A tyrosine on a strand of single-stranded DNA-binding protein anchors the site explored here, a patch of sheet and loops facing a 63-residue, three-helix minibinder. Nobody has measured binding for these designs, and every structure and outcome comes from computation.

Target: MNKVFLIGRMTSEPELRYTNTQTAVLRFSVALDRGKDKNGADRGADFPSVLAFGRTAENLSKFVGKGNRVAIDGHIHTGKYTKQNGDTVYTTDVIVDRVEFIDWKESGPKPDNQAPAGFETISDDDVPF

Starting binder: MSELLKEIIDLLKELAEMMTEEQRKGLMEQLDEVMKEGPDEESLREMMTIAAKYFFAVLDDRQ

Structure prediction before any mutation:
């Protein structure tokens, strides 16, 4: 049995690429929070590399951005590839079989409920980066 | 299944234009190993995964 179920936040803009025949290939990382220790301190996170193909890759790229949560139903693939310089690189990736969307980018303009008319707590403009 | 095989072949053609001979040999050896288990949907999915890893590897090297 080779199954992985992950819920985490996308940590980078997904790298969506299309082949010459328009097959989508997607690479991204997901942050898996380890929670807190007994003192309330963060224990950090895991950052597995994730690959998706075809319609799944397109939907992930369309609906999920950096910081959004995604649920992944997939499997682990271990392998290797040869760099242009001849070096062998060993890889471990999660391959998406199915995705469940939790948070997503809005497909249209944000409603005015994100405007200053009483919504004061958070906006993307307050992020220091 | 034939749709997935076509997608794999098309990706491999694109890769061949971007790869060194050593990379091409390494990719083909891995694909041949997968094909020894017979042509089924799981083998094709693995071939697509291997090809995609090489695709990103070539793109990474160009950076």
């Amino acid at each position: 049995m080779n199954k992985v179920f992950l819920i985490g936040r996308m940590t980078s803009e997904p790298e969506l690429r299309y082949t010459n025949t328009q097959t989508a290939v997607l690479r991204f990382s997901v942050a898996l929070d380890r929670g807190k220790d007994k003192n309330g301190a963060d224990r950090g996170a895991d950052f597995p590399s994730v690959l998706a193909f075809g319609r799944t890759a397109e939907n992930l790229s369309k609906f999920v951005g950096k910081g959004n949560r995604v649920a992944i139903d997939g499997h682990i693939h271990t392998g290797k590839y040869t760099k242009q310089n001849g070096d062998t690189v060993y890889t471990t990736d999660v391959i998406v079989d199915r995705v469940e969307f939790i948070d997503w980018k809005e497909s249209g303009p944000k409603p005015d409920n994100q405007a200053p008319a009483g919504f004061e707590t958070i906006s993307d403009d307050d992020v220091p980066f | 299944m034939s749709e997935l095989l076509k997608e794999i072949i098309d990706l491999l053609k694109e890769l061949a234009e971007m790869m060194t001979e050593e990379q091409r040999k390494g990719l083909m050896e891995q694909l041949d190993e997968v094909m020894k288990e017979g042509p089924d949907e799981e083998s094709l999915r693995e071939m697509m995964t291997i090809a995609a890893k090489y695709f990103f590897a070539v793109l990474d090297d160009r950076q």

That tyrosine is the target's Tyr81. The binder's third helix lies across it and the neighbouring strands, its first helix meets the target from Thr19 to Thr23, and its second follows Lys80 to Gln84. Every swap is made in the binder, and each variant is compared with the incumbent, the best design so far.

## Positions 7 and 61

Is there any binding penalty from Glu7 to Met with Asp61 to Glu? None; the prediction is a bonus. In the first helix, Met7 keeps the contact with target Thr23. In the third, Glu61 keeps the backbone hydrogen bond to target Gln84 and also reaches Lys83. Its extra length may help, though the swaps share the credit. Both carry forward in the new incumbent.

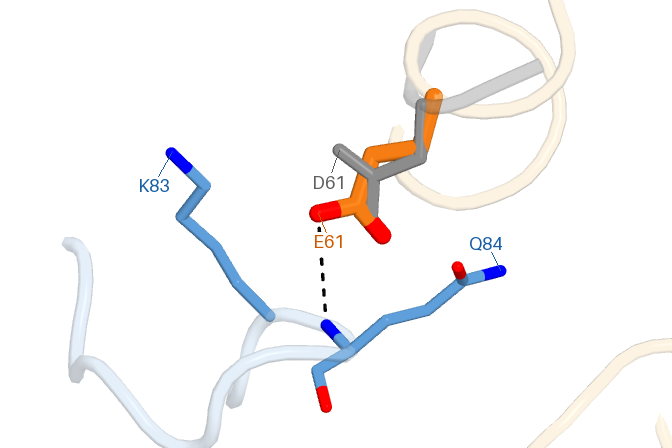
Asp61 to Glu beside target Lys83 and Gln84, with the old side chain gray, the new one orange and target residues blue. These views use one predicted model apiece and draw its polar contacts as dashes; the text follows the consensus of the predictions, so the two can differ.

## Positions 57 and 61

Do Ala57 to Pro and Glu61 to Ile make binding tighter or looser? Much looser, as modelled. Pro57 still touches target Tyr81, but proline lacks the amide hydrogen a helix relies on and may distort this one. Ile61 loses hold of target Lys83 and Gln84 altogether.

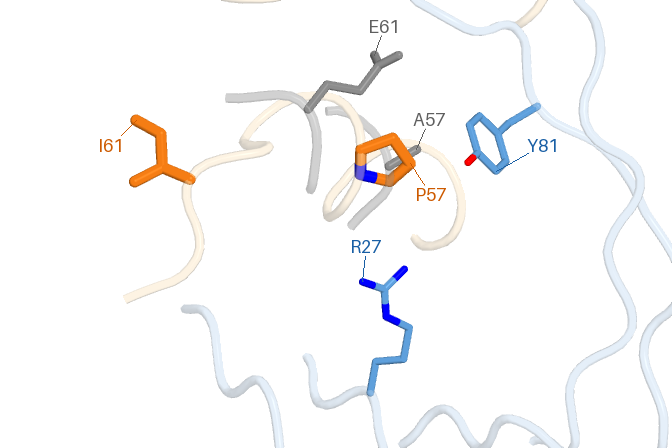
Glu61 to Ile and Ala57 to Pro near target Arg27 and Tyr81, with the old binder laid onto the new pose.

## Positions 45, 56, 60 and 61

Do Arg45 to Lys, Phe56 to Ile, Asp60 to Pro and Glu61 to Ile improve binding, or are they a liability? They are a large predicted liability. The Phe56 ring spans target Arg17, Val25, Leu26, Arg27 and Leu51, whereas isoleucine reaches only Val25 and Arg27. Pro60 gives up a salt bridge to target Arg27, and Ile61 again detaches. Position 45 has little contact to lose.

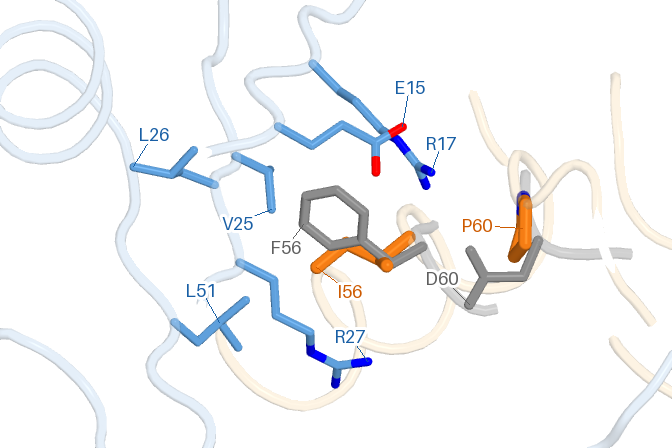
Phe56 to Ile and Asp60 to Pro among target Glu15, Arg17, Val25, Leu26, Arg27 and Leu51.

## Positions 53 and 61

With Lys53 to Arg and Glu61 to Ala, does the variant hold on as well as before? No, it is expected to hold less well. In the third helix, Lys53 hydrogen-bonds to target His77 and Thr91 and pairs with Asp93. Arginine keeps the salt bridge but loses those hydrogen bonds and brings its charge near target Arg27. Ala61 also drops the backbone bond to target Gln84, so either swap could be responsible.

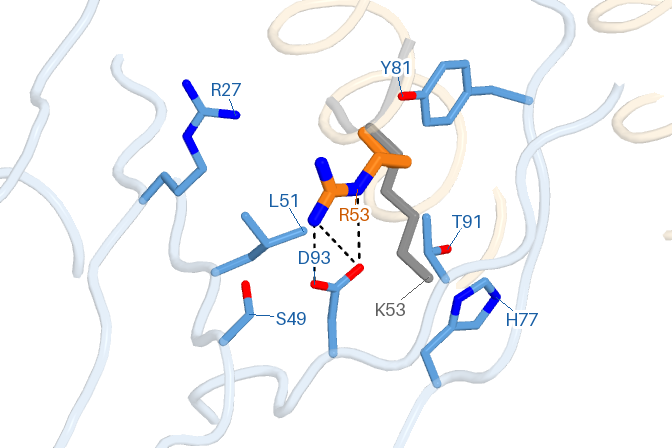
Lys53 to Arg among target Arg27, Leu51, His77, Tyr81, Thr91 and Asp93.

## Positions 46 and 59

Is binding stronger or weaker after Glu46 to His and Leu59 to Ala? Weaker, by prediction. Both sit in the third helix, where His46 still hydrogen-bonds to target His77 and Ala59 still touches target Arg17. With the partners unchanged, the contacts do not readily explain the drop.

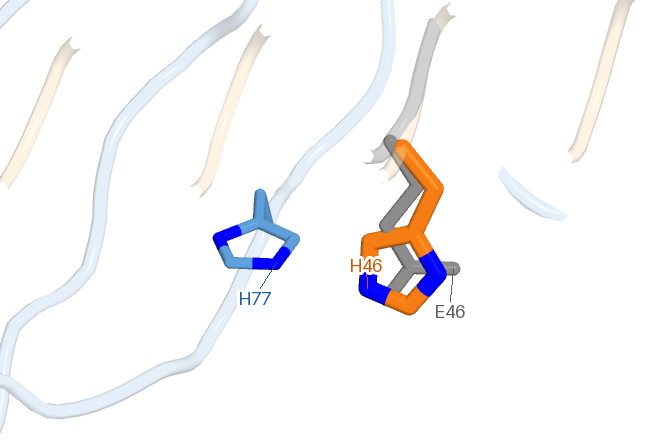
Glu46 to His beside target His77.

## Positions 55 and 61

Do Phe55 to Leu and Glu61 to Leu carry a binding penalty? Yes, a heavy computed one. The Phe55 ring rests against target Arg17 and Val25, and the smaller leucine settles on neither. Leu61 touches target Gln84 but has no polar tip to bond with it. Both losses plausibly contribute.

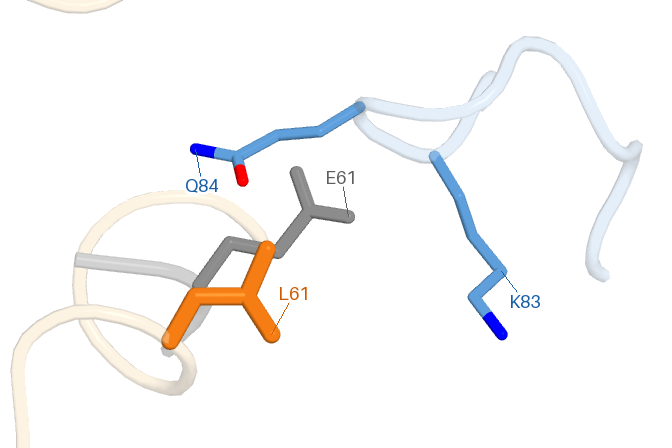
Glu61 to Leu beside target Lys83 and Gln84.

## Positions 56 and 61

What is the verdict on Phe56 to Lys with Glu61 to Asn? Predicted binding is far looser, and the binder cannot be placed reliably. New contacts are therefore unknown, but lysine replaces a broad ring with a positive charge in a spot flanked by target Arg17 and Arg27, a likely mismatch. Asn61 may add to the damage.

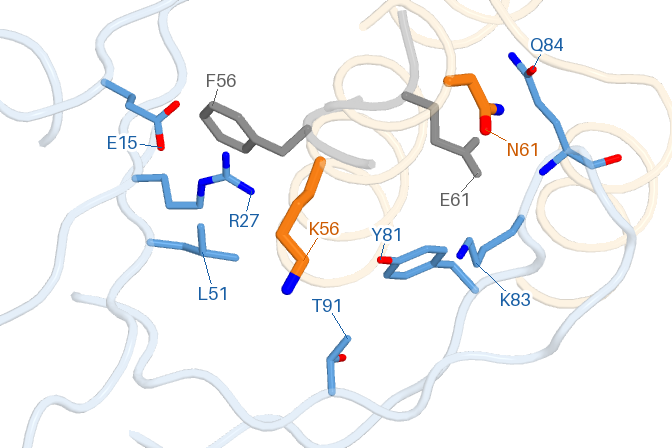
Phe56 to Lys and Glu61 to Asn, laid onto the earlier design's pose, near target Arg27, Leu51, Lys83 and Gln84.

## Positions 11, 14, 57 and 61

Are Leu11 to Phe, Glu14 to Asp, Ala57 to Glu and Glu61 to Asp a help or a liability? Neither; the modelled effect is about neutral. In the first helix, Phe11 keeps target Thr19 but loses Val25, and Asp14 touches target Asn20 without the former backbone bond. Asp61 likewise loses its bond to target Gln84, while Glu57 gains one to target Tyr81. Gains may offset losses, and the incumbent stays.

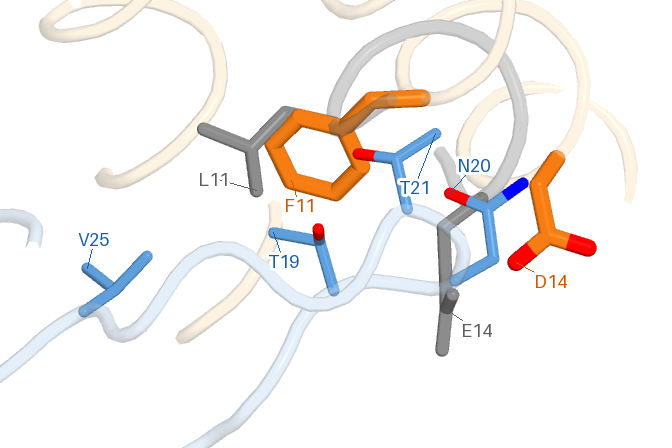
Leu11 to Phe and Glu14 to Asp near target Thr19, Asn20, Thr21 and Val25.

## Positions 46 and 49

Does the binder hold on as well with Glu46 to Leu and Thr49 to Lys? No, its predicted grip weakens. Leu46 only grazes target His77, losing the hydrogen bond. Lys49 keeps threonine's partners, target Phe53, His77 and Ile95, and adds His75 and Phe129. However, binder Lys53 loses its bond to the backbone of target His77, suggesting that the longer side chain may disturb its neighbours.

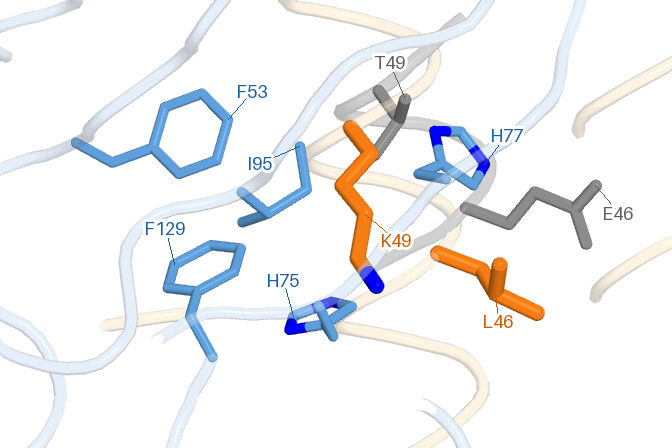
Thr49 to Lys and Glu46 to Leu among target Phe53, His75, His77, Ile95 and Phe129.

## Positions 20, 42, 45 and 54

Which word fits binding after Thr20 to Pro, Glu42 to Arg, Arg45 to Asn and Tyr54 to Trp, stronger or weaker? Neither; it is computed to be about equal. Pro20, in a loop, still meets target Gln84, and the new residues at 42 and 45 make no lasting target contact. Trp54 loses the backbone bond to target Thr82 but lies against both Tyr81 and Thr82, which may compensate. Nothing is carried forward.

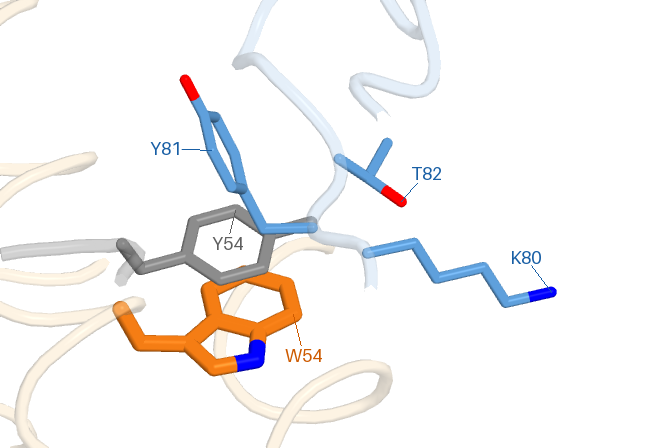
Tyr54 to Trp beside target Lys80, Tyr81 and Thr82.

## Positions 11, 54, 55 and 57

Is there a binding cost to Leu11 to Ile, Tyr54 to Leu, Phe55 to Met and Ala57 to Ser? Yes, a penalty is predicted. Ile11 merely brushes target Thr19 and Val25, and Leu54 cannot bond to target Thr82. Met55 and Ser57 keep their predecessors' partners. Several small losses may add up, including the flat surfaces of the aromatic rings.

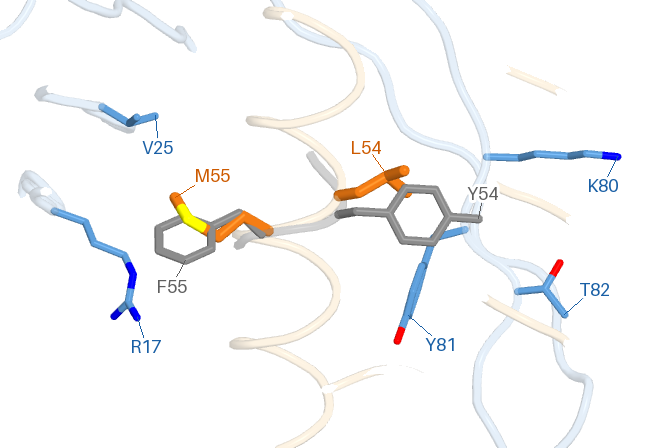
Tyr54 to Leu and Phe55 to Met near target Arg17, Val25, Tyr81 and Thr82.

## Positions 10, 11, 53 and 60

Tighter or looser with Asp10 to Ser, Leu11 to Thr, Lys53 to Gln and Asp60 to Tyr? Far looser, the prediction says. Ser10 hydrogen-bonds to target Thr19, Thr21 and Thr23, but Thr11 makes only faint contact. Gln53 bonds to target Lys80 and Thr91 while leaving Leu51, His77 and Asp93. Tyr60 trades the salt bridge with target Arg27 for a hydrogen bond to Glu15. The new bonds apparently cannot replace the lost packing and charge pairs.

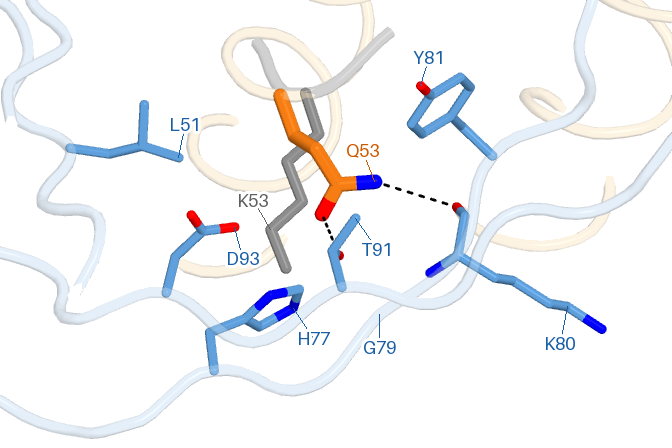
Lys53 to Gln among target Leu51, His77, Lys80, Thr91 and Asp93.

## Positions 26, 37, 45 and 53

Do Gly26 to Asp, Glu37 to Arg, Arg45 to Asp and Lys53 to Ile improve binding or hinder it? They improve predicted binding. In the second helix, where glycine offers no contact, Asp26 forms a salt bridge with target Lys80 and a hydrogen bond to Thr82. Ile53 sheds lysine's whole polar network and keeps only target Leu51. Arg37 and Asp45 stay clear of the target.

The new charge pair is a plausible source of the gain, and a nonpolar residue at 53 may avoid the cost of pulling a charge out of water. No swap is isolated, and all four enter the new incumbent.

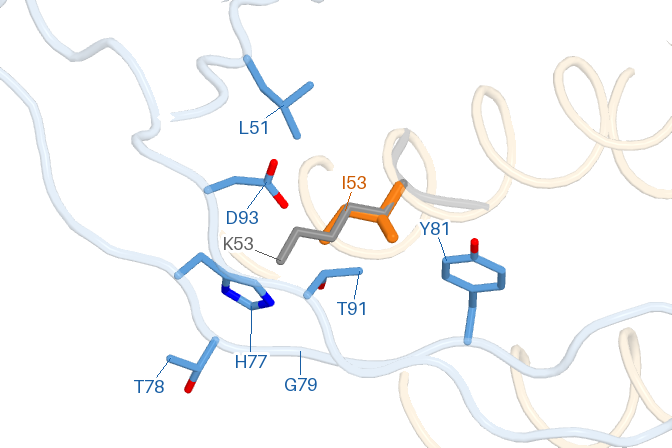
Lys53 to Ile among target Leu51, His77, Tyr81, Thr91 and Asp93.

## Positions 23 and 57

Does a variant with Gln23 to Lys and Ala57 to Leu hold the target as well? No, it is modelled as holding less well. In the second helix, Lys23 keeps the backbone bond to target Thr82 but moves from Lys83 and Gln84 to Tyr81, which the bulkier Leu57 also touches. Binder Asp26 loses its salt bridge to target Lys80, perhaps because this region rearranges.

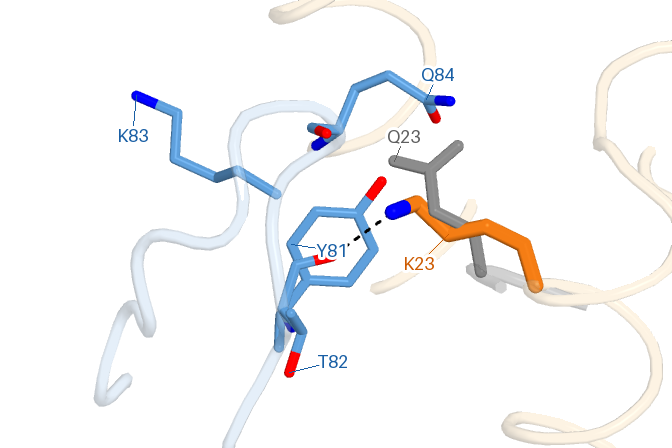
Gln23 to Lys beside target Tyr81, Thr82, Lys83 and Gln84.

## Positions 23, 49, 54 and 61

Is binding stronger or weaker given Gln23 to His, Thr49 to Val, Tyr54 to Leu and Glu61 to Val? Much weaker in the prediction, which finds no trustworthy arrangement. In the incumbent, Gln23, Tyr54 and Glu61 all bond to the target backbone at Thr82 or Gln84, so replacing them together may release that stretch. Val49's share is unknown.

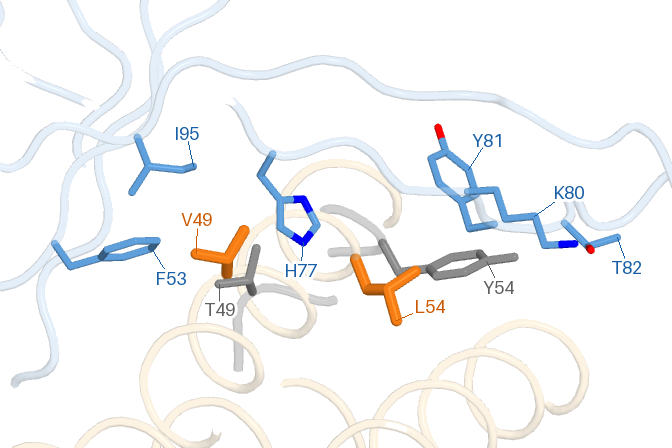
Thr49 to Val and Tyr54 to Leu near target Phe53, His77, Tyr81, Thr82 and Ile95.

## Positions 52 and 54

Is there any penalty for Ala52 to Thr with Tyr54 to Gln? None is predicted, and no bonus either. Position 52 shifts its contact from target Phe53 to Val25, while binder Leu4 picks up that phenylalanine. Gln54 only skims target Tyr81 and Thr82, so the ring at 54 seems dispensable in this setting. The incumbent remains.

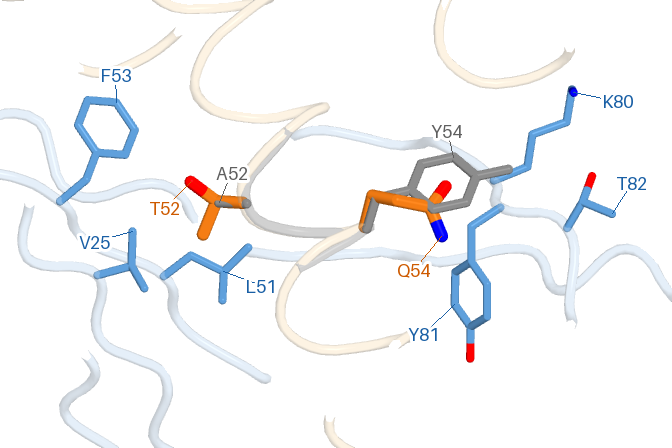
Ala52 to Thr and Tyr54 to Gln near target Val25, Phe53, Tyr81 and Thr82.

## Positions 30, 54, 60 and 61

What is the verdict on Gln30 to Ile, Tyr54 to Lys, Asp60 to Ile and Glu61 to Asp? Expected binding is far looser, with the binder's placement uncertain. Isoleucine can supply neither Gln30's bond to the backbone of target Lys80 nor Asp60's salt bridge to target Arg27. Lys54 also adds positive charge near a lysine-bearing stretch of the target. These causes cannot be separated.

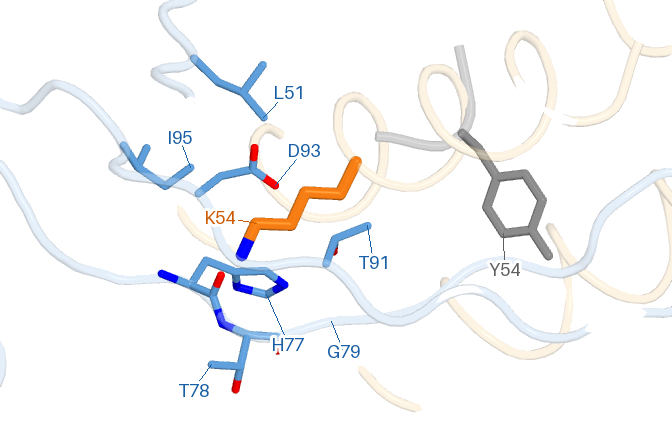
Tyr54 to Lys, laid onto the earlier design's pose, with target Leu51, His77, Thr91, Asp93 and Ile95.

## Positions 49 and 63

Are Thr49 to Leu and Gln63 to Asp an improvement or a liability? They are a severe predicted liability, leaving no dependable model of the complex. Gln63, at the binder's tail, has no stable target contact, so suspicion falls on Leu49. It may fit poorly where threonine nestles against target His77 and Ile95.

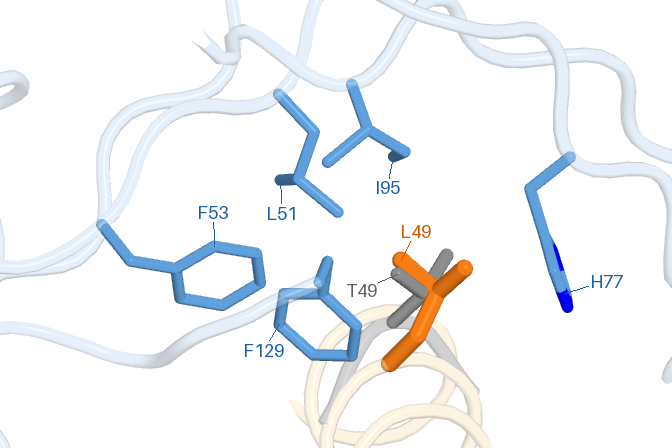
Thr49 to Leu among target Leu51, Phe53, His77, Ile95 and Phe129.

## What the target wants

The best design carries Met7, Asp26, Arg37, Asp45, Ile53 and Glu61. Its predicted binding is far better than the starting binder's, and its interface is modelled with confidence.

Best design: MSELLKMIIDLLKELAEMMTEEQRKDLMEQLDEVMKRGPDEESLDEMMTIAAIYFFAVLDERQ

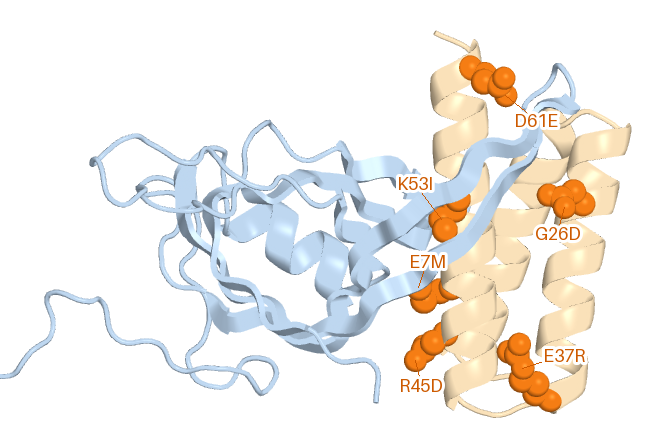
The whole final complex, with the target pale blue, the binder pale orange and side chains that differ from the start as orange spheres.

Because swaps always come in groups, the lessons are inferences. The predictions favor aromatic rings at binder positions 55 and 56, covering the target's patch around Arg17 and Val25. They favor keeping threonine at 49 against target His77 and Ile95, and accept isoleucine at 53 against target Leu51.

Around that core, they favor polar side chains with specific partners: Asp26 for target Lys80, Asp60 for target Arg27, and Gln23, Gln30 and Glu61 for the target backbone from Lys80 to Gln84. Position 54 appears more forgiving, tolerating tryptophan or glutamine as well as tyrosine.

The predictions weigh against proline at 57 or 60, nonpolar residues at 61, longer side chains at 49, and added positive charge near target Arg17 and Arg27.